The target is the FKBP-type PPIase domain of trigger factor from Nitratiruptor sp.

Target sequence: GDLVVIDFKGTLEDGSEIEGGSAQNFELRLGSGQFIPGFEEQVEGMKKGETKTIEVTFPEDYPNKELAGKKANFEVTLHTIKEKEKI

Starting binder: SMMREAILNAFRERLLRDGFSEREADRVVEEVRNDKKLFAVVLLMMPRPDEPELPEQVRRLIRRVRAQQ

Folding the sequences together gives this model.
């Protein structure tokens, strides 16, 4: 899948910031399958320069009990779409 | 924070289960603690405790840590 460069900031449903849940210029390869369910899919539809708030739910078996099963909102800004160059 | 350290502890335990020494695991965890992007990888790209493959960013970090020994 395509490589995208994004900024994001995560908050829980109660509005509290997810510590360490933000980054700038983060490179995400769409289609990797390793991200929290729903994250990649909602980023895939974004346009260059777009800011979108996406909602994901941490899996119930997530390794951290404070996040397991919780809904979170990520405000995502997509900077660049680097289309996959395949040989 | 207590949440952040709990996430790092779970990551450390995963490294130990994968066969890394305590010293290697501690060095890798410290790099993740101090790198906002690497922490985000652990937070968002390791959604299950038994994820079969570590993210590429983590695998690269491990190779770097081992090369420095």
């Amino acid at each position: 899948g395509d490589l995208v460069v994004i900024d994001f900031k995560g908050t829980l449903e109660d509005g509290s910031e997810i510590e360490g849940g933000s980054a700038q210029n983060f490179e995400l390869r769409l289609g990797s399958g390793q991200f929290i369910p729903g994250f990649e899919e909602q980023v895939e539809g974004m346009k260059k320069g777009e800011t979108k708030t996406i909602e994901v739910t941490f899996p119930e078996d997530y390794p951290n009990k404070e996040l397991a099963g919780k809904k979170a909102n990520f405000e995502v800004t997509l900077h660049t779409i680097k289309e996959k160059e395949k040989i | 924070s207590m949440m952040r350290e709990a996430i790092l502890n779970a990551f450390r335990e995963r490294l130990l289960r994968d066969g890394f020494s305590e010293r290697e695991a501690d060095r890798v965890v410290e790099e993740v603690r101090n790198d906002k992007k690497l922490f985000a990888v652990v937070l968002l790209m390791m959604p299950r405790p038994d994820e079969p493959e570590l993210p590429e960013q983590v695998r690269r970090l491990i190779r770097r840590v081992r090369a420095q020994q």

All structures and changes in binding described here are computer predictions, not laboratory measurements.

The first mutant carries R4K and P55L. Binder R4, in helix 1, lies against target E19, and P55, in a loop, grazes target Q34. This binder is predicted to underperform the starting design, which remains the template for further changes. K4 keeps the E19 contact, but L55 has no steady partner, and binder P49 leaves target D61 and P63. A disturbed loop may be the cause, though the two changes are not tested apart.

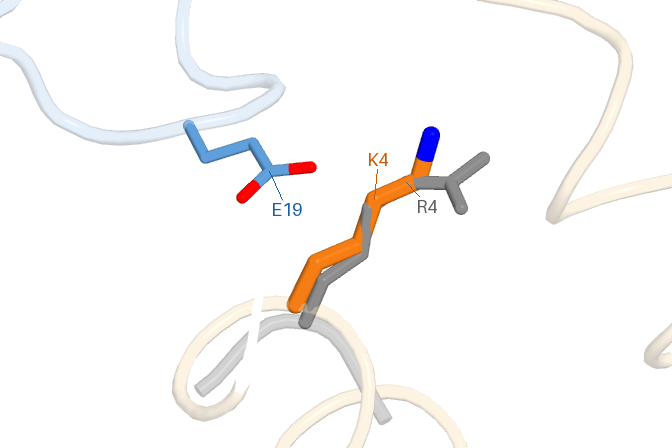
R4K beside target E19, with the old side chain gray, the new one orange and the target blue. Here and below, any dashes link polar atoms that lie close in one sampled model; the text follows the consensus of the predictions, so the two can differ.

The next mutant pairs R4F with P47L. Binder R4 touches target E19, while P47, at the end of helix 3, rests on target Q34 and P59. Predicted affinity falls sharply. The binder cannot be placed reliably, so there are no new contacts to read. One possibility is that leucine needs more room than position 47 offers.

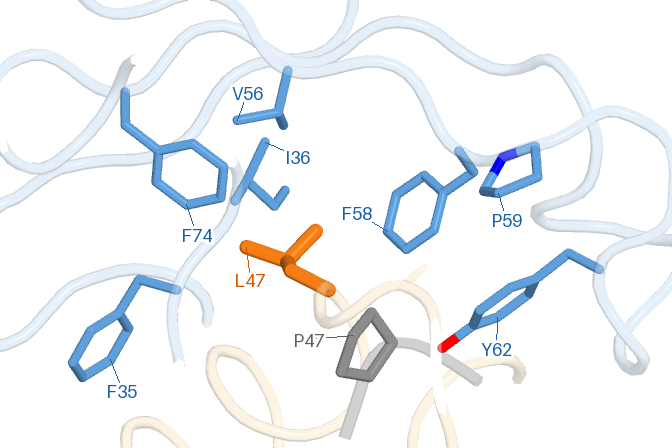
P47L among target F35, I36, F58, P59 and Y62.

R4T and A10V both alter helix 1, where R4 meets target E19 and A10 meets target P63. With these changes, the modelled complex holds about as well as before, and neither is kept. T4 hydrogen bonds to E19 and V10 stays on P63, suggesting that both sites accept other side chains that reach the same partners.

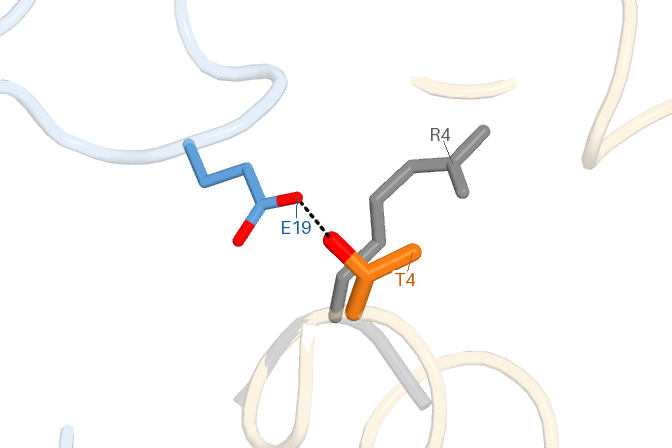
R4T beside target E19.

R4E reverses the charge next to target E19, and E53P replaces a loop residue whose backbone hydrogen bonds to target Q34. This mutant is predicted to roughly match the template, which stays. E4 still lies against E19 despite their like charges, and contacts gained elsewhere by helix 1 may offset those lost by helix 3. P53 keeps the Q34 bond, which needs no glutamate side chain.

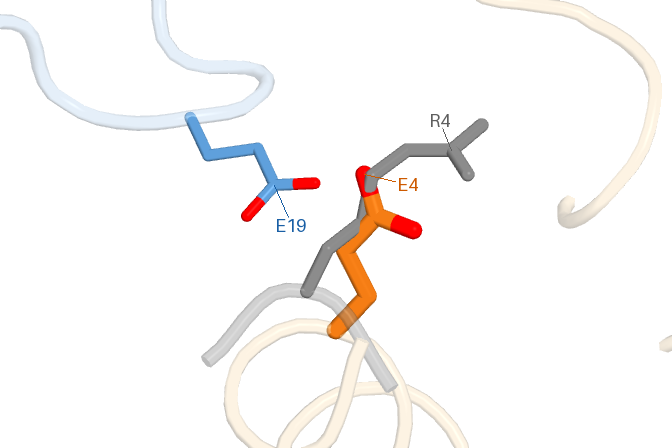
R4E beside target E19.

K36L and L44T change helix 3. Binder K36 touches and hydrogen bonds to target S22. L44 sits among target F8, F35, I36 and F74, with a backbone-to-backbone hydrogen bond to I36. Computed affinity drops steeply, and no dependable binding mode emerges. A short, polar threonine would probably fill this hydrophobic pocket poorly, although removing the lysine may also contribute.

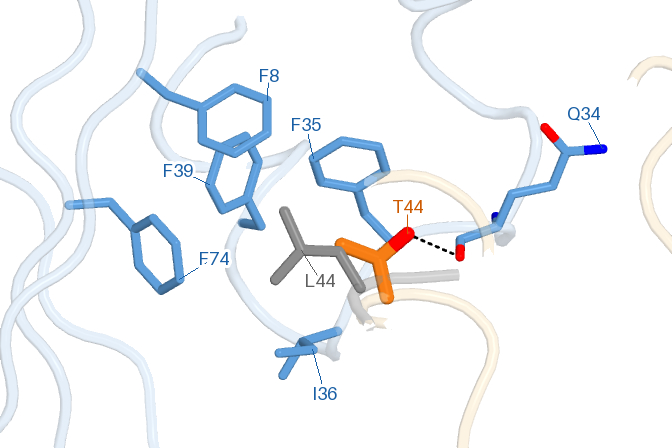
L44T among target F8, F35, I36, F39 and F74.

P47A removes the ring that rests on target Q34 and P59, while E51Y replaces a loop residue that only brushes Q34. Owing to these changes, the modelled complex strengthens, and this mutant becomes the template. A47 nestles against target I36, P59 and Y62. Y51 lies along target G33 and Q34 and hydrogen bonds to the backbone of S32. A methyl group may seat the helix end better, and tyrosine adds contact surface, but their shares cannot be separated.

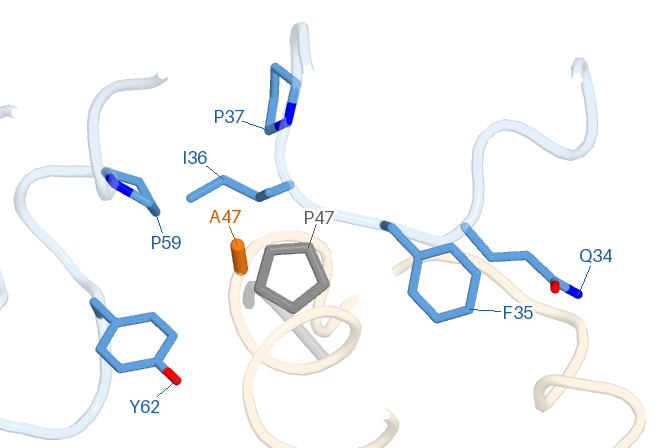
P47A with target Q34, I36, P59 and Y62.

A47R and R48K alter neighbors. Binder A47 touches target I36, P59 and Y62, while R48, in the following loop, lies across target Q34, F35 and P37 and bonds to the G33 backbone. This binder is expected to bind less well than the template. R47 contacts target Y62 and P63, giving up I36 and P59, and K48 finds no lasting partner. Arginine seems too long for the alanine's niche, and lysine lacks the flat, multiply bonding group that may hold R48 in place.

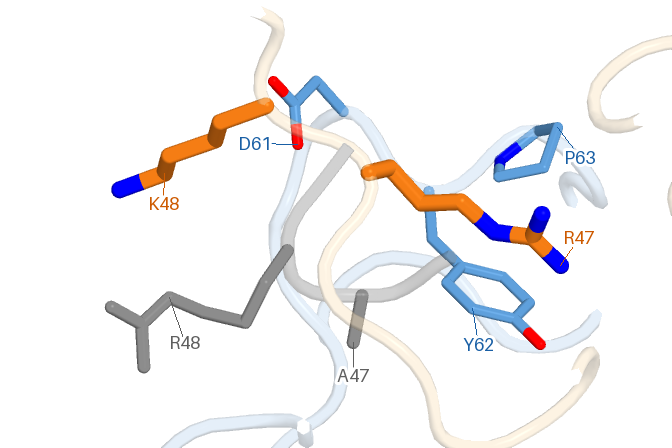
A47R and R48K near target D61, Y62 and P63, with the old binder laid onto the new pose.

F39W and L44F enlarge two helix 3 residues. Binder F39 covers target G20, and L44 fills the pocket of target F8, F35, F39 and F74. Predicted affinity goes down. Yet W39 adds a hydrogen bond to the target E19 backbone, and F44 keeps the pocket contacts, while binder L43 loses target F58. The extra bulk may shift the helix, but the contacts do not clearly explain the result.

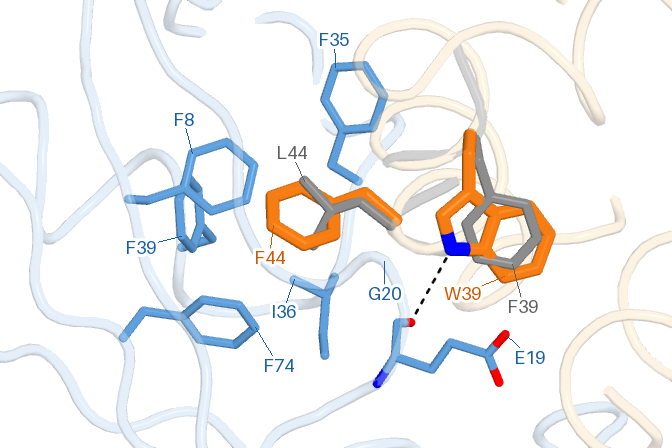
L44F and F39W with target F8, E19, G20, F35, I36, F39 and F74.

S1R changes the binder's first residue, which hydrogen bonds to target E19, and A47Y replaces the alanine against target I36, P59 and Y62. Together they weaken the modelled complex. R1 forms a salt bridge with E19, but Y47 ends up on target Y62 and P63, just as arginine did. Two chemically different side chains making the same move suggests that size is the difficulty.

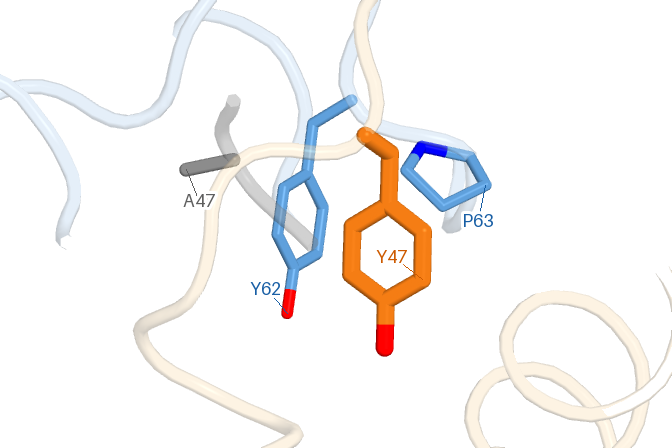
A47Y near target Y62 and P63, with the old binder laid onto the new pose.

Y51N and P55L both fall in the loop after helix 3. Binder Y51 engages target S32, G33 and Q34, and P55 now rests on target F35. The mutant is predicted to fall short of the template. N51 makes only a hydrogen bond to the G33 backbone, and L55 makes no consistent contact. Lost packing at either position could account for the decline.

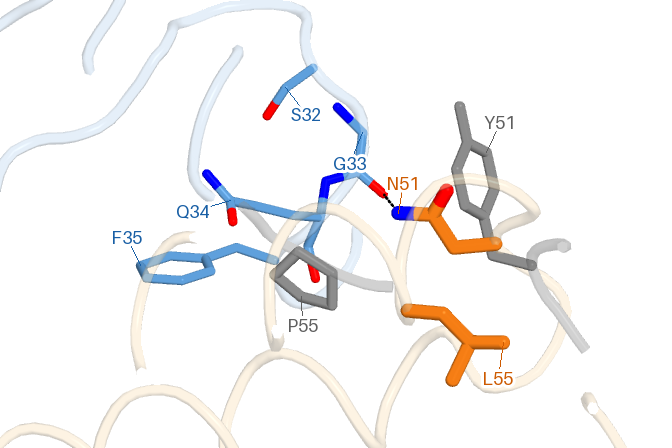
Y51N and P55L along target S32, G33, Q34 and F35.

A6V changes a helix 1 residue at the fringe of target P63 and N64, and A47L changes the one seated on target I36, P59 and Y62. Expected affinity is far lower, and the binder has no credible placement. Both mutants with L47 have now fared this way, with different companion changes, which points to crowding at 47. Leucine may be less able than arginine or tyrosine to settle outside the niche.

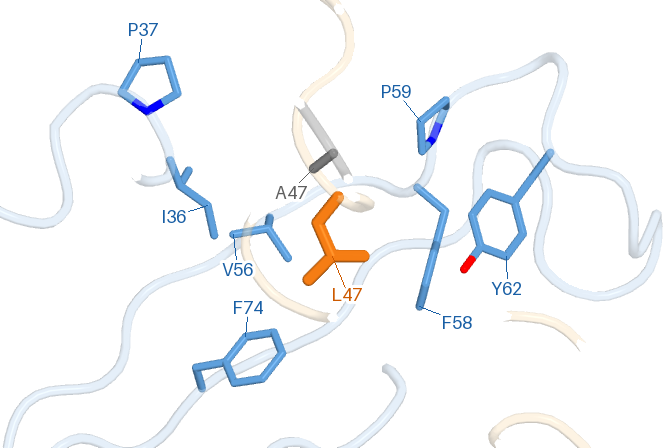
A47L among target I36, P37, F58, P59 and Y62.

L44V shortens the residue in the target's phenylalanine pocket, and Y51N removes the ring lying on target G33 and Q34. As a result, the predicted complex weakens. V44 touches target F35 and I36 but loses F8, F39, F74 and the backbone bond to I36. N51 bonds to the backbones of target S32 and G33 and still touches Q34, so an underfilled pocket is the likelier cause.

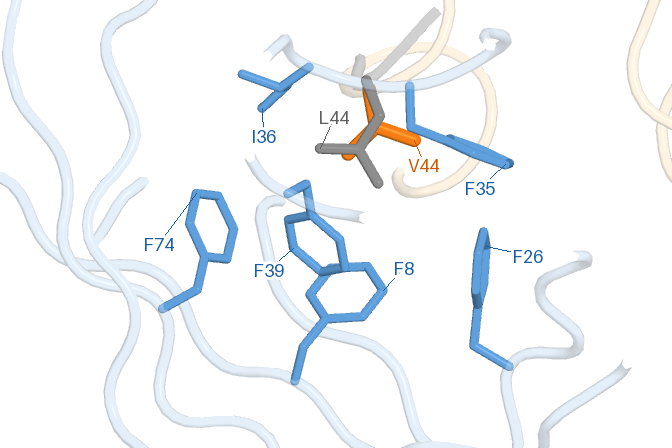
L44V among target F8, F26, F35, I36, F39 and F74.

M3F and E13R are both in helix 1. Binder M3 touches target E19 and L67 and bonds through its backbone to N64, whereas E13 has no regular target partner. This binder is predicted to outperform the template and replaces it. F3 keeps the methionine's contacts and adds packing against target N64 and E66, while R13 stays off the interface. The broader ring is a plausible reason, though an effect of the charge reversal cannot be excluded.

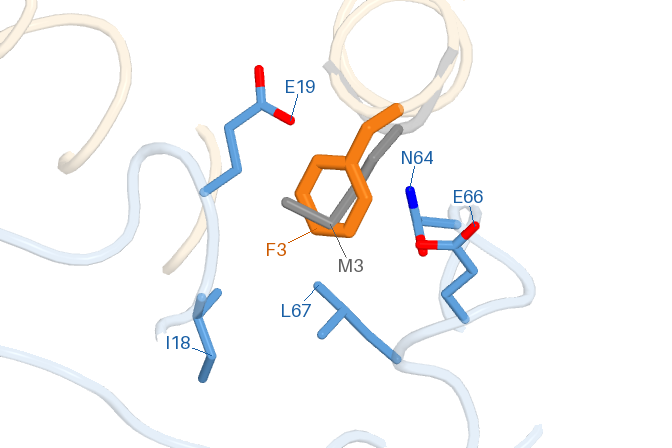
M3F with target I18, E19, N64, E66 and L67.

The next mutant combines L43M and Q57D. Binder L43, in helix 3, leans on target F58 and bonds through its backbone to Y62. Q57, in helix 4, hydrogen bonds to the backbone of target E27. Computed affinity decreases. M43 keeps the Y62 bond but trades F58 for target G21 and F74, and D57 scarcely reaches E27. Methionine may fit less snugly, and aspartate both loses a hydrogen bond and brings negative charge toward a glutamate.

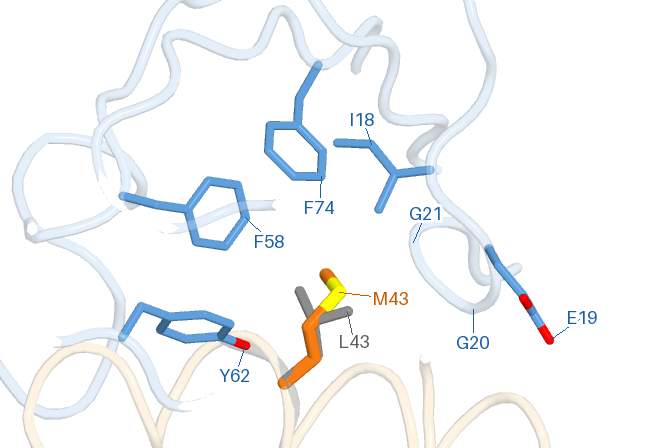
L43M with target G20, G21, F58, Y62 and F74.

F3P and Y51L remove two aromatic rings, the first against target E19, N64, E66 and L67, the second along target S32, G33 and Q34. The modelled complex stays about as strong, and the template is unchanged. P3 retains the backbone bond to N64 and contact with E66, while L51 touches only Q34. Neither ring appears essential, which cautions against crediting the earlier gains to aromatic packing alone.

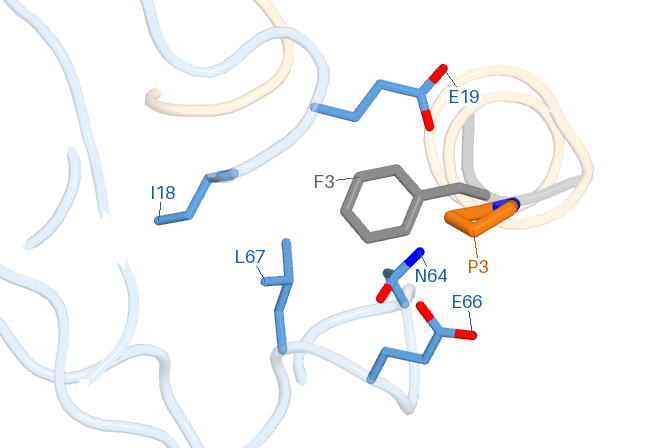
F3P with target I18, E19, N64, E66 and L67.

L44D and Y51D put aspartates in place of the leucine among the target's phenylalanines and the tyrosine on target G33 and Q34. This mutant is predicted to bind far less well than the template, and no trustworthy arrangement of the complex is found. Burying a carboxylate in a hydrophobic pocket is costly, making D44 the main suspect, although it is not tested alone.

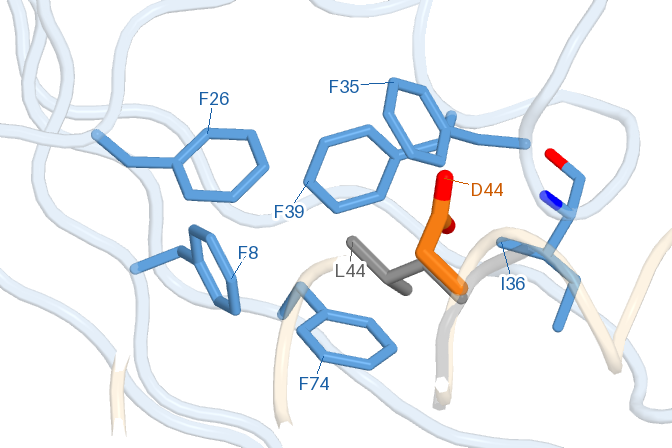
L44D among target F8, F35, I36, F39 and F74, with the mutant laid onto the earlier design's pose.

D18Q, in helix 1, and P52K, in the loop after helix 3, replace residues with no steady hold on the target. Predicted affinity rises, and both changes enter the template. Q18 stays clear of the target, and K52 only skims target G33. Elsewhere, binder M46 gains target Y62 and the backbone of binder E53 bonds to target Q34, while Y51 loses its contacts. The mutated residues' own contacts do not explain the gain; a rearranged loop or a more positive overall charge might.

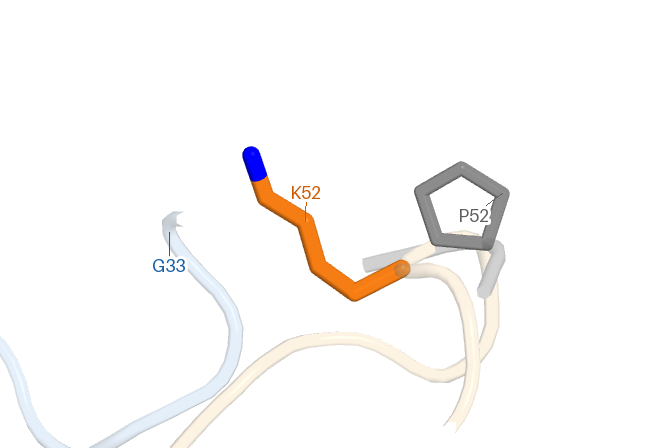
P52K near target G33.

L43M and Q57D return on the new template, where L43 still touches target F58 and Q57 still bonds to the target E27 backbone. The pair again weakens the modelled complex. This time M43 keeps F58 and adds target I18, G20 and G21, but D57 loses the hydrogen bond and binder M46 leaves target Y62. The wider reach of methionine apparently does not make up for those losses.

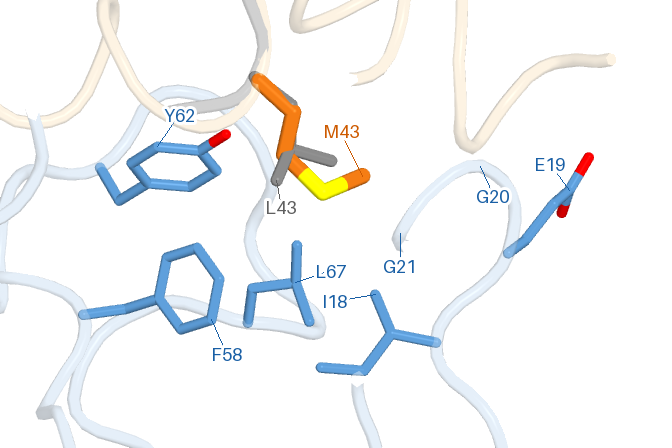
L43M with target I18, G20, G21, F58 and Y62.

L43M is also paired with L54F. Binder L43 rests on target F58, and L54, in the loop, bonds through its backbone to target Q34. This binder is predicted to underperform the template. F54 keeps that bond, M43 moves from F58 to target G20 and G21, and binder M46 again loses target Y62. Methionine is common to three mutants with lower predicted binding, suggesting that branched leucine fits better here, though L43M never appears alone.

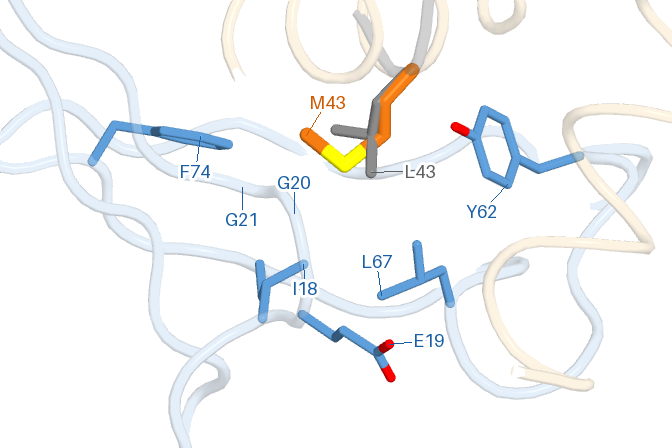
L43M with target G20, G21, Y62, L67 and F74.

The best design overall carries M3F, E13R, D18Q, P47A, E51Y and P52K. It is predicted to bind far better than the starting binder, with a confidently modelled interface.

Final binder: SMFREAILNAFRRRLLRQGFSEREADRVVEEVRNDKKLFAVVLLMMARPDYKELPEQVRRLIRRVRAQQ

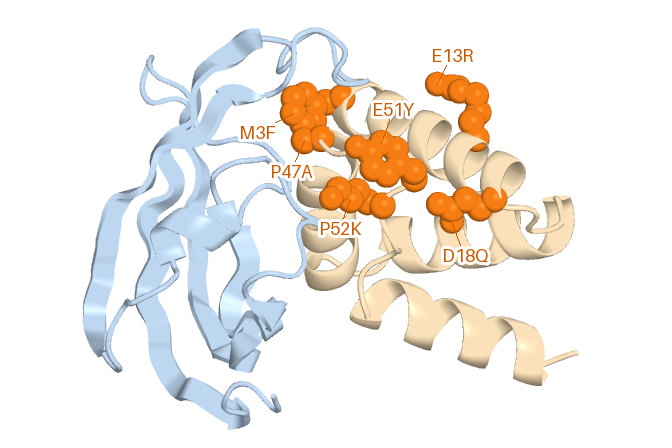
The whole final complex, with the target pale blue, the binder pale orange and side chains that differ from the start as orange spheres.

The predictions favor a binder that seats helix 3 on the target's aromatic surface with closely sized side chains. Because changes always come in pairs, each single-position preference is an inference. Binder position 44 favors leucine, which reaches target F8, F35, F39 and F74 while its backbone bonds to I36. Position 47 favors alanine against target I36, P59 and Y62, and position 43 favors leucine against target F58.

Around this core, the predictions favor keeping binder R48 across target G33, Q34, F35 and P37, binder P55 on target F35, and binder Q57 bonded to the target E27 backbone. Helix 1 adds a more tolerant patch on target E19 and the stretch from Y62 to L67, with room for variation at binder positions 3, 4 and 10. Position 51 accepts tyrosine or leucine, and positions with little direct contact, such as 18 and 52, may also matter.

The predictions argue most strongly against threonine or aspartate at binder position 44 and leucine at 47. They also disfavor valine or phenylalanine at 44, other large side chains at 47, methionine at 43, lysine at 48, asparagine or aspartate at 51, leucine at 55 and aspartate at 57. On this target, a close fit in the core appears to count for more than added contacts.